The target is an anti-anti-sigma factor from Streptomycetaceae.

Target sequence: MTINKDVPATGTTGGIAVVDPAGELDVENLEPLRERLLQAAKSGPVVVLDASRITFGDSSFLRVLLEASHLTELRIAAPQPAIERLLSLVGMNMAMAVYPTLEEATALDAGKR

Starting minibinder sequence: MNEKEEKKEKVKEAIRAALDKADKTIDIIIKATGIPTTREERRIIFEEVLEILAKIIKKALNN

In silico complex, binder last:
């Protein structure tokens, strides 16, 4: 009973991919996130960044968000207060939608607010 | 619909330009001291420079 390859994980919902990094994101560890965001952007028209576990971001982090936002509709979900402040300081919340919860960010009609 | 997307693209361009200037300013500050800068010190400098630039960014985005 160890062979179980007929149960594929369900992927995105309606073309919405979710990327959920954690911790402090800077130039030393950002490349895996960049790759995941760019790949997710190729798989569908909407990508949600689950920011609930991100504790820090620098200019490299912000540039990756901008890069991904040019390829797909990038939504930011559930940022901690420090990240929400960073996004507001630079005006990123005027360039892409920021949602208080992951549930709101993954709703099919979220982009019509 | 294109008007809303054009505004978002202008905002993104302004943010990218501000990040470019912030990075250059930080590099100049660090280089001028001649002293090795820790990761935590770079984070503090980044936040201070960004707060100064945020007022300029907000003016440009709101006008």

All structures and binding outcomes described here are computed predictions, not measurements.

The first design makes two changes to the starting binder, which is the template until something outranks it: L19→Y and F46→K. L19, on the binder's first helix, lies against target S59, L62 and R63, while F46, on the second, covers target D58, S59 and L86. Predicted affinity is far lower, and no reliable bound arrangement emerges. Tyrosine may crowd its site, and lysine may bring charge into a partly nonpolar one.

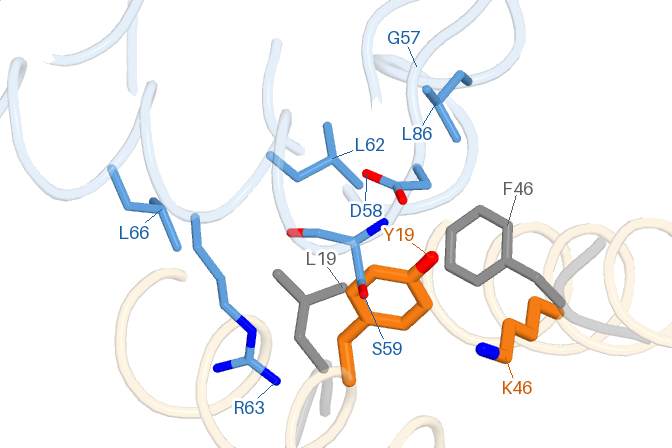
L19→Y and F46→K overlaid on the template's pose near target S59, L62, R63 and L86, with old side chains gray, new ones orange and target residues blue. These views use one predicted model apiece and draw its polar contacts as dashes; the text follows the consensus of the predictions, so the two can differ.

L19→Y is next paired with D23→I, replacing an aspartate that hydrogen-bonds to target S59 and forms a salt bridge with target R63. This design ranks far lower and cannot be placed with confidence. Isoleucine can make neither polar interaction, although the tyrosine could also be responsible.

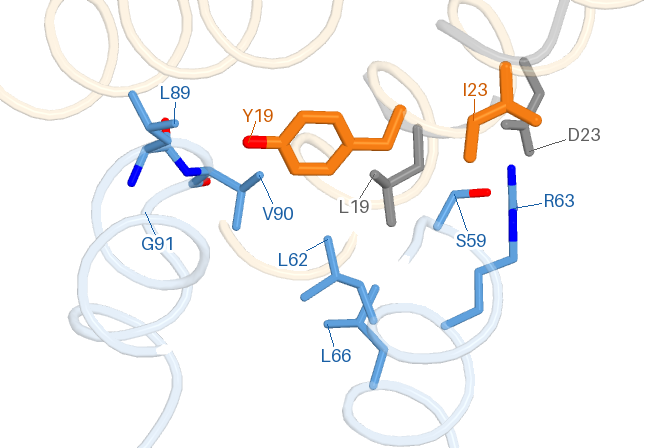
L19→Y and D23→I overlaid on the template's pose near target S59, L62 and R63.

K12→Q and R39→H replace two basic residues. K12 rests on target L66, H70 and A95 and hydrogen-bonds to S69; R39 pairs with target D26. The changes are predicted to weaken binding. Q12 keeps only the L66 contact and a bond to S69, and H39 merely grazes target E24 and D26, so lost packing and lost charge pairing are both plausible causes.

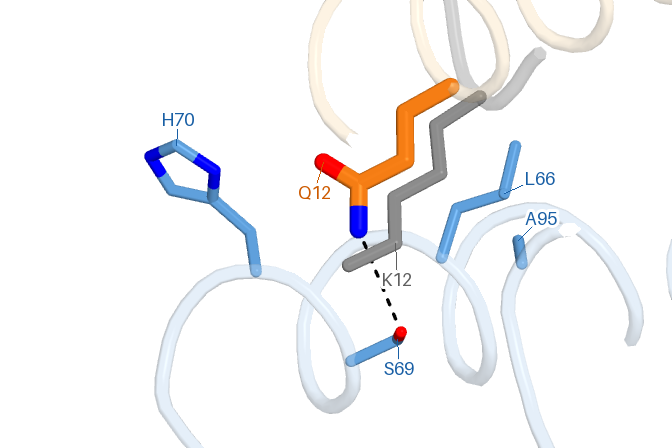
K12→Q beside target L66, S69, H70 and A95.

R16→Y alters a residue that only brushes target R63 and L66, while D23→H removes the carboxylate held by target S59 and R63. The design underperforms by a wide margin in silico. There is no dependable complex to inspect, but the aspartate had more interactions to lose and is the likelier cause.

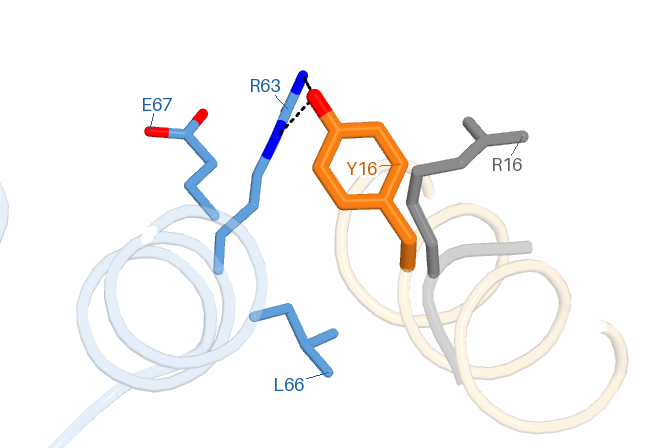
R16→Y near target R63, L66 and E67.

R39→Y and R43→M replace the arginines that pair with target D26 and E24, respectively; R43 also leans on target F56. Predicted affinity is lower. Y39 hydrogen-bonds to target D58 and M43 touches F56 and D58, while binder F46 loses contact with target D58 and L86. Neutral contacts seem a poor substitute for positive charge at this acidic loop.

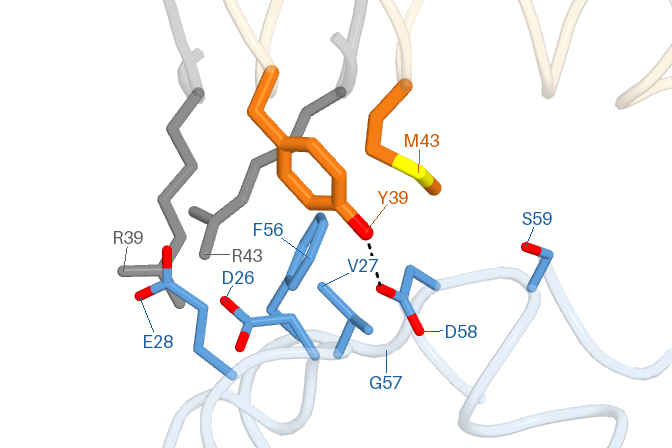
R39→Y and R43→M with target D26, E28, F56 and D58.

E9→D shortens a side chain at the fringe of target H70, and A54→G removes a methyl group resting on target L89. The ranking is essentially unchanged, and the template stays. D9 has no persistent partner and G54 hardly reaches L89, suggesting that the original contacts contribute little.

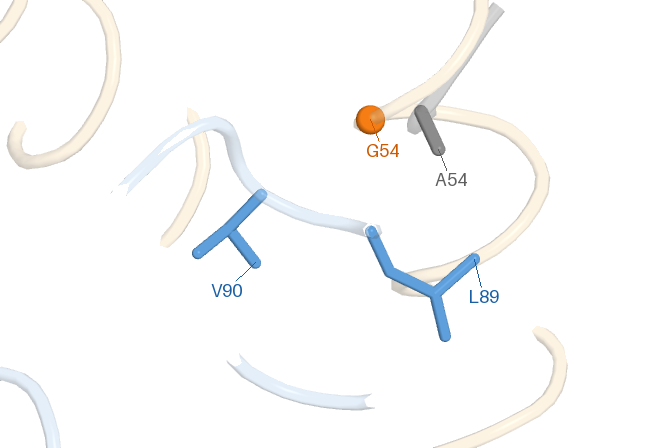
A54→G beside target L89 and V90.

D23→Y and R39→Q neutralize the binder's partners for target R63 and D26, respectively. Together they are predicted to destabilize the complex severely, and its geometry becomes uncertain. Giving up a salt bridge on each helix at once may be more than the interface tolerates.

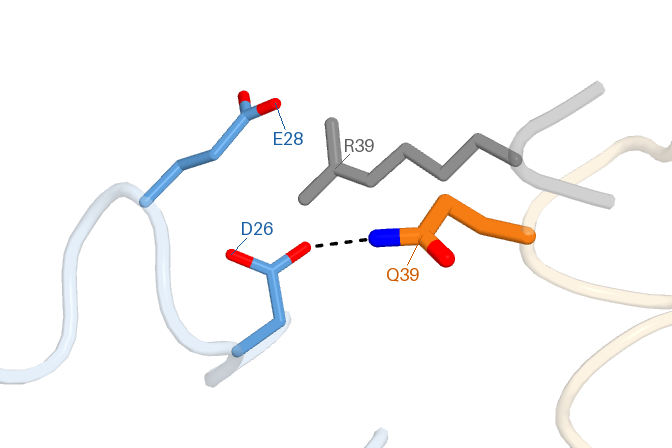
R39→Q near target D26 and E28.

D23→T puts a small hydroxyl-bearing residue opposite target S59 and R63, and L61→K changes a position with no stable target contact. Predicted affinity falls sharply, with no convincing binding mode. Threonine can form hydrogen bonds but not a salt bridge, which may matter, although an effect of the lysine cannot be excluded.

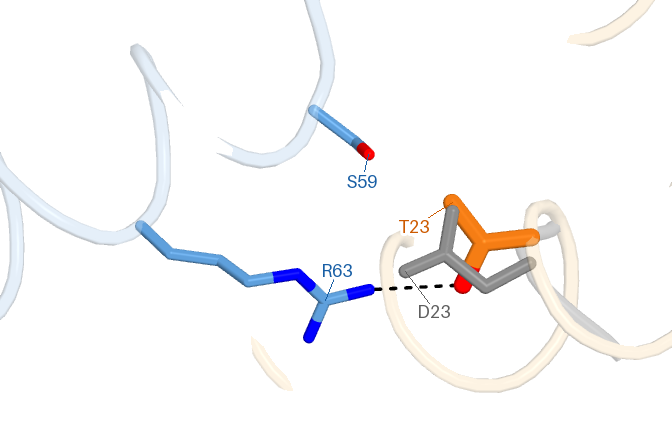
D23→T opposite target S59 and R63.

E47→L and K58→H both lie on the second helix, where E47 has no lasting target contact and K58 skims target S88 and L89. The design ranks higher and becomes the template, carrying both changes forward. H58 hydrogen-bonds to the backbone of S88 and L89, and L47 lightly touches target L86. Binder I15 and I57 also gain contacts with target G91 and V90, respectively. The compact histidine may engage backbone near the end of a target helix better than a flexible lysine does, but its contribution cannot be separated from the leucine's.

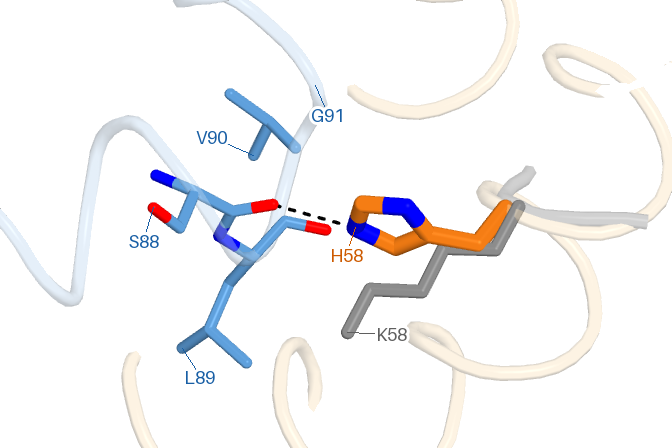
K58→H alongside target S88, L89, V90 and G91.

On this template, K7→F changes a residue with no regular partner, and L19→V shortens the leucine against target S59, L62 and R63. Binding is predicted to weaken. F7 reaches target M94, and V19 keeps the same neighbors but lacks the backbone hydrogen bond to R63. The new I15 and I57 contacts vanish, as does the salt bridge from binder E51 to target R85, hinting that the binder sits differently.

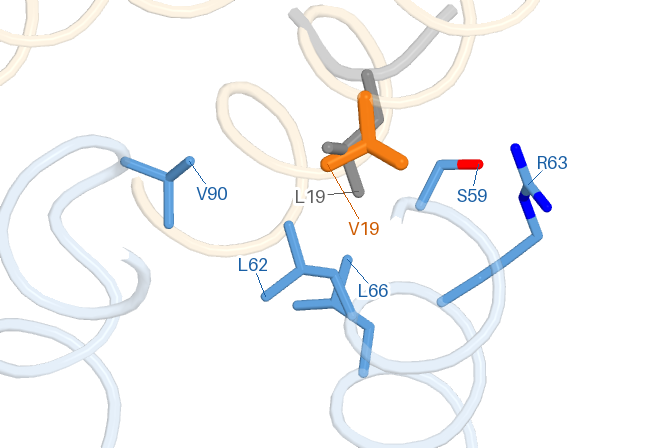
L19→V among target S59, L62, R63 and L66.

D20→Q replaces another salt-bridge partner of target R63, and I57→A trims the side chain lying on target V90. The design underperforms in silico. Q20 scarcely meets R63, and A57 has no steady contact. Binder H58 also loses its backbone bonds and L61 leaves target M94, so the isoleucine may help seat this end of the helix.

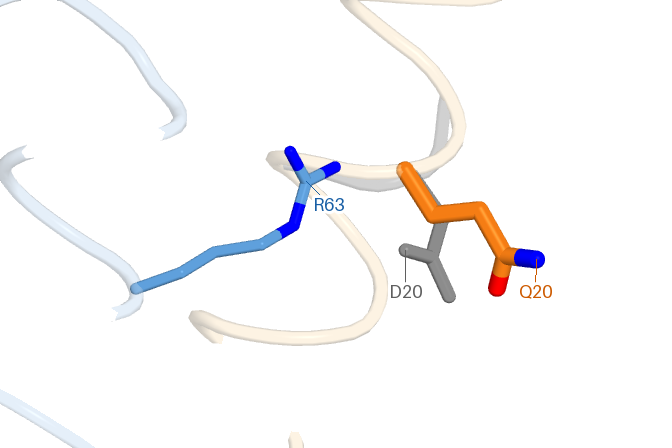
D20→Q next to target R63.

P36→E changes a binder loop residue without a consistent target contact, while F46→E replaces the ring over target D58, S59 and L86. The pair is predicted to destabilize the complex. E36 remains unengaged; E46 hydrogen-bonds to S59 but sits close to the negative D58, and binder E51 loses target R85. Charge repulsion and lost aromatic packing are likely reasons.

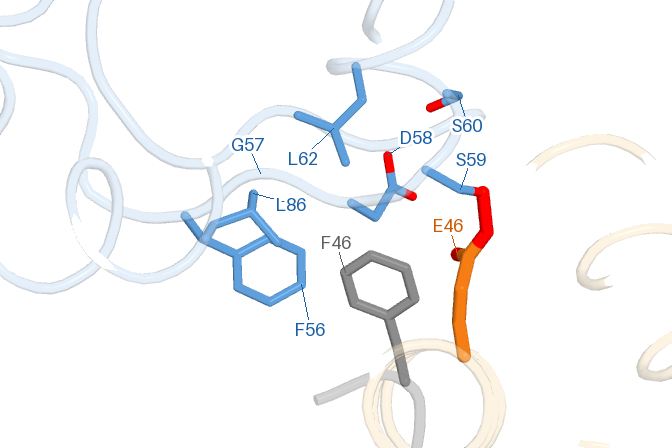
F46→E near target F56, D58, S59 and L86.

D23→H, at the site facing target S59 and R63, now accompanies E51→M, which replaces a glutamate that pairs with target R85 and touches L89. The design ranks far below the template. H23 only grazes R63 and M51 disengages. A new salt bridge from binder R42 to target E28 apparently cannot make up for those lost.

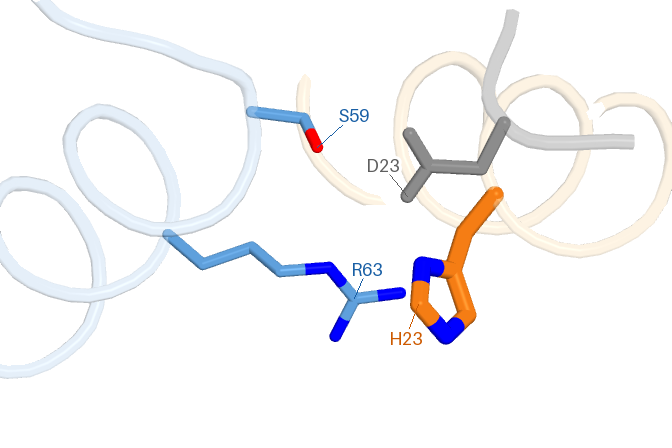
D23→H facing target S59 and R63.

K12→Y replaces the lysine that meets target L66, S69, H70 and A95, and L50→T replaces a leucine on target V90. Predicted affinity is lower. Y12 preserves the lysine's contacts, whereas T50 shifts to target L89 and binder I15 also leaves V90. Poorer nonpolar cover of V90 may explain the decline, which occurs even though binder R39 gains target E28 as a partner.

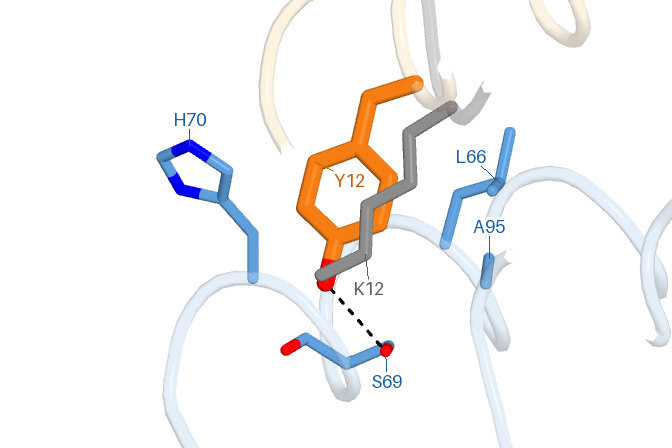
K12→Y with target L66, S69, H70 and A95.

R16→V changes a residue at the margin of target R63 and L66, and D20→S removes a carboxylate paired with R63. Predicted binding is about the same, and neither change is kept. V16 just brushes L66, as S20 does R63. The D20 salt bridge appears dispensable here, though removing the nearby positive charge of R16 could be offsetting its loss.

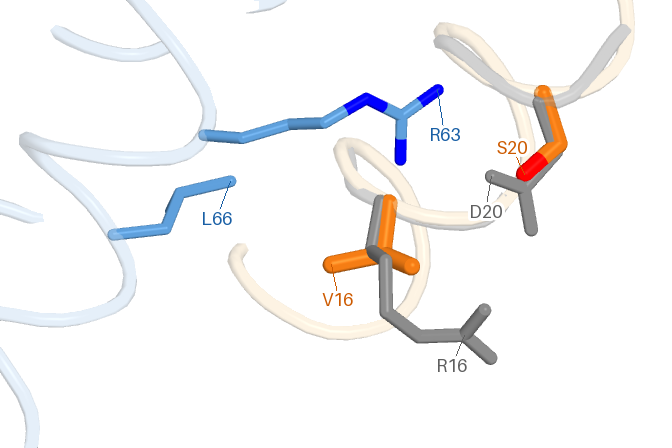
R16→V and D20→S near target R63 and L66.

D23→E lengthens the acid that engages target S59 and R63, while H58→F replaces the ring bonded to the backbone of target S88 and L89. The changes are predicted to weaken binding greatly. E23 keeps S59 but loses the salt bridge, and F58 finds no stable partner. Binder L19, F46 and I57 lose interactions too. Retaining charge at one site and a ring at the other seems insufficient without the original reach and hydrogen-bonding ability.

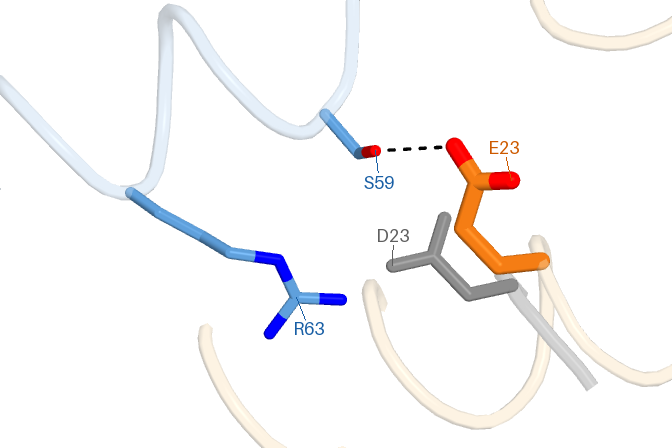
D23→E beside target S59 and R63.

V11→A shrinks a residue against target M94 and A95, and A54→S adds a hydroxyl where the template only lightly meets target L89. This design outperforms the template in silico and replaces it, with both changes retained. A11 keeps the valine's partners, while S54 nestles against L89 and hydrogen-bonds to its backbone. Binder R39 gains a salt bridge to target E28, although I15 loses target G91. The added bond, a closer fit at position 11, or both may account for the gain.

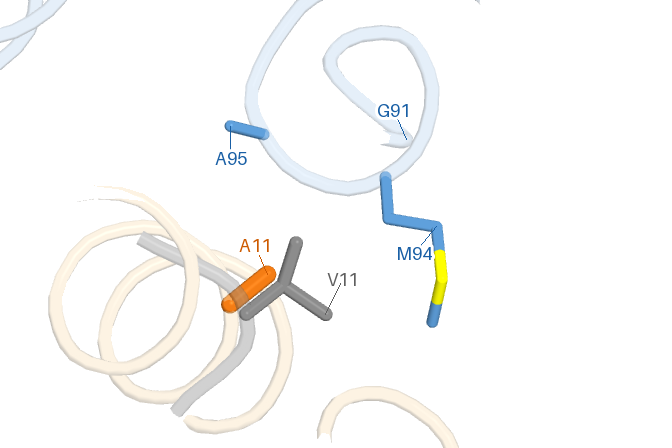
V11→A near target G91, M94 and A95.

D20→G removes a partner of target R63, and E51→F replaces the glutamate on target R85 and L89. The design ranks lower. G20 and F51 make only glancing contacts, binder S54 loses its backbone bond, and binder E9 and K12 lose their hold on target H70. Since D20→S was tolerated in another pairing, suspicion falls on the lost R85 salt bridge or on glycine loosening the helix.

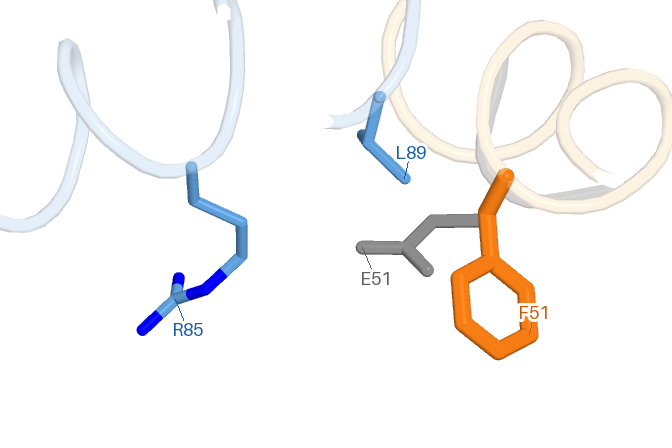
E51→F beside target R85 and L89.

R39→K alters the residue paired with target D26 and E28, and L50→I reshapes the one on target V90. Predicted affinity is little changed, so the template stands. K39 keeps both salt bridges, and I50 touches target L89 as well as V90. Positive charge and nonpolar bulk, respectively, seem to matter more here than the exact residue.

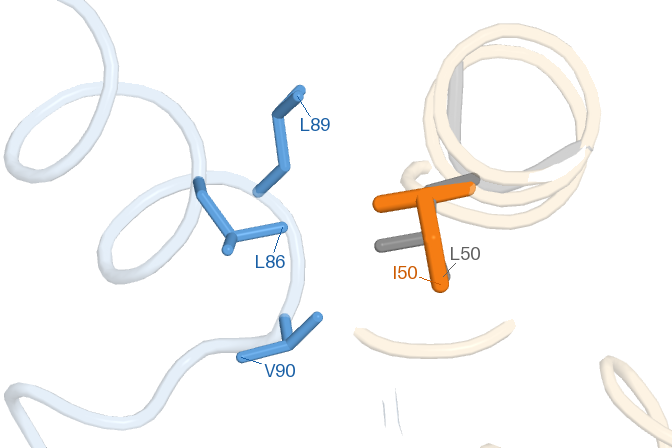
L50→I with target L86, L89 and V90.

The best design overall carries V11→A, E47→L, A54→S and K58→H. It ranks far higher than the starting binder, and its interface is predicted with confidence.

Final sequence: MNEKEEKKEKAKEAIRAALDKADKTIDIIIKATGIPTTREERRIIFLEVLEILSKIIHKALNN

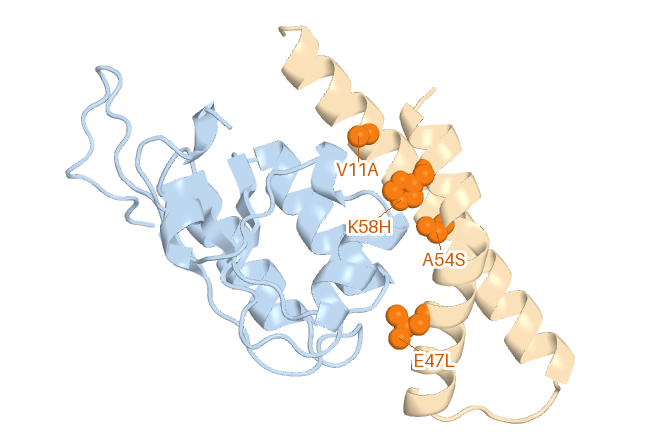
The whole final complex, with the target pale blue, the binder pale orange and side chains that differ from the start as orange spheres.

The predictions favor a binder that covers this target's nonpolar surface and matches the charges around it, though paired changes make each position's role an inference. On the first helix, I15 and L19 supply aliphatic packing against target L62, L66, V90 and M92, alanine suffices at position 11, and K12 combines packing with hydrogen bonds to target S69. On the second, the preferred residues are phenylalanine at 46, leucine at 47 (against target F56 in the final complex), leucine or isoleucine at 50, and isoleucine at 57.

Among the binder's polar positions, aspartate at 23, facing target S59 and R63, has the strongest support: every design that replaces it ranks far lower, even with glutamate. The predictions also favor positive charges at 39 and 43 for target E24, D26 and E28, an acid at 51 for target R85, and serine at 54 and histidine at 58 to bond with the target backbone at S88 and L89. Binder positions 9, 16 and perhaps 20 appear more forgiving. The changes to avoid, on these predictions, are charge at 46, tyrosine or valine at 19, smaller side chains at 50 and 57, and neutral residues at 23, 39, 43 and 51.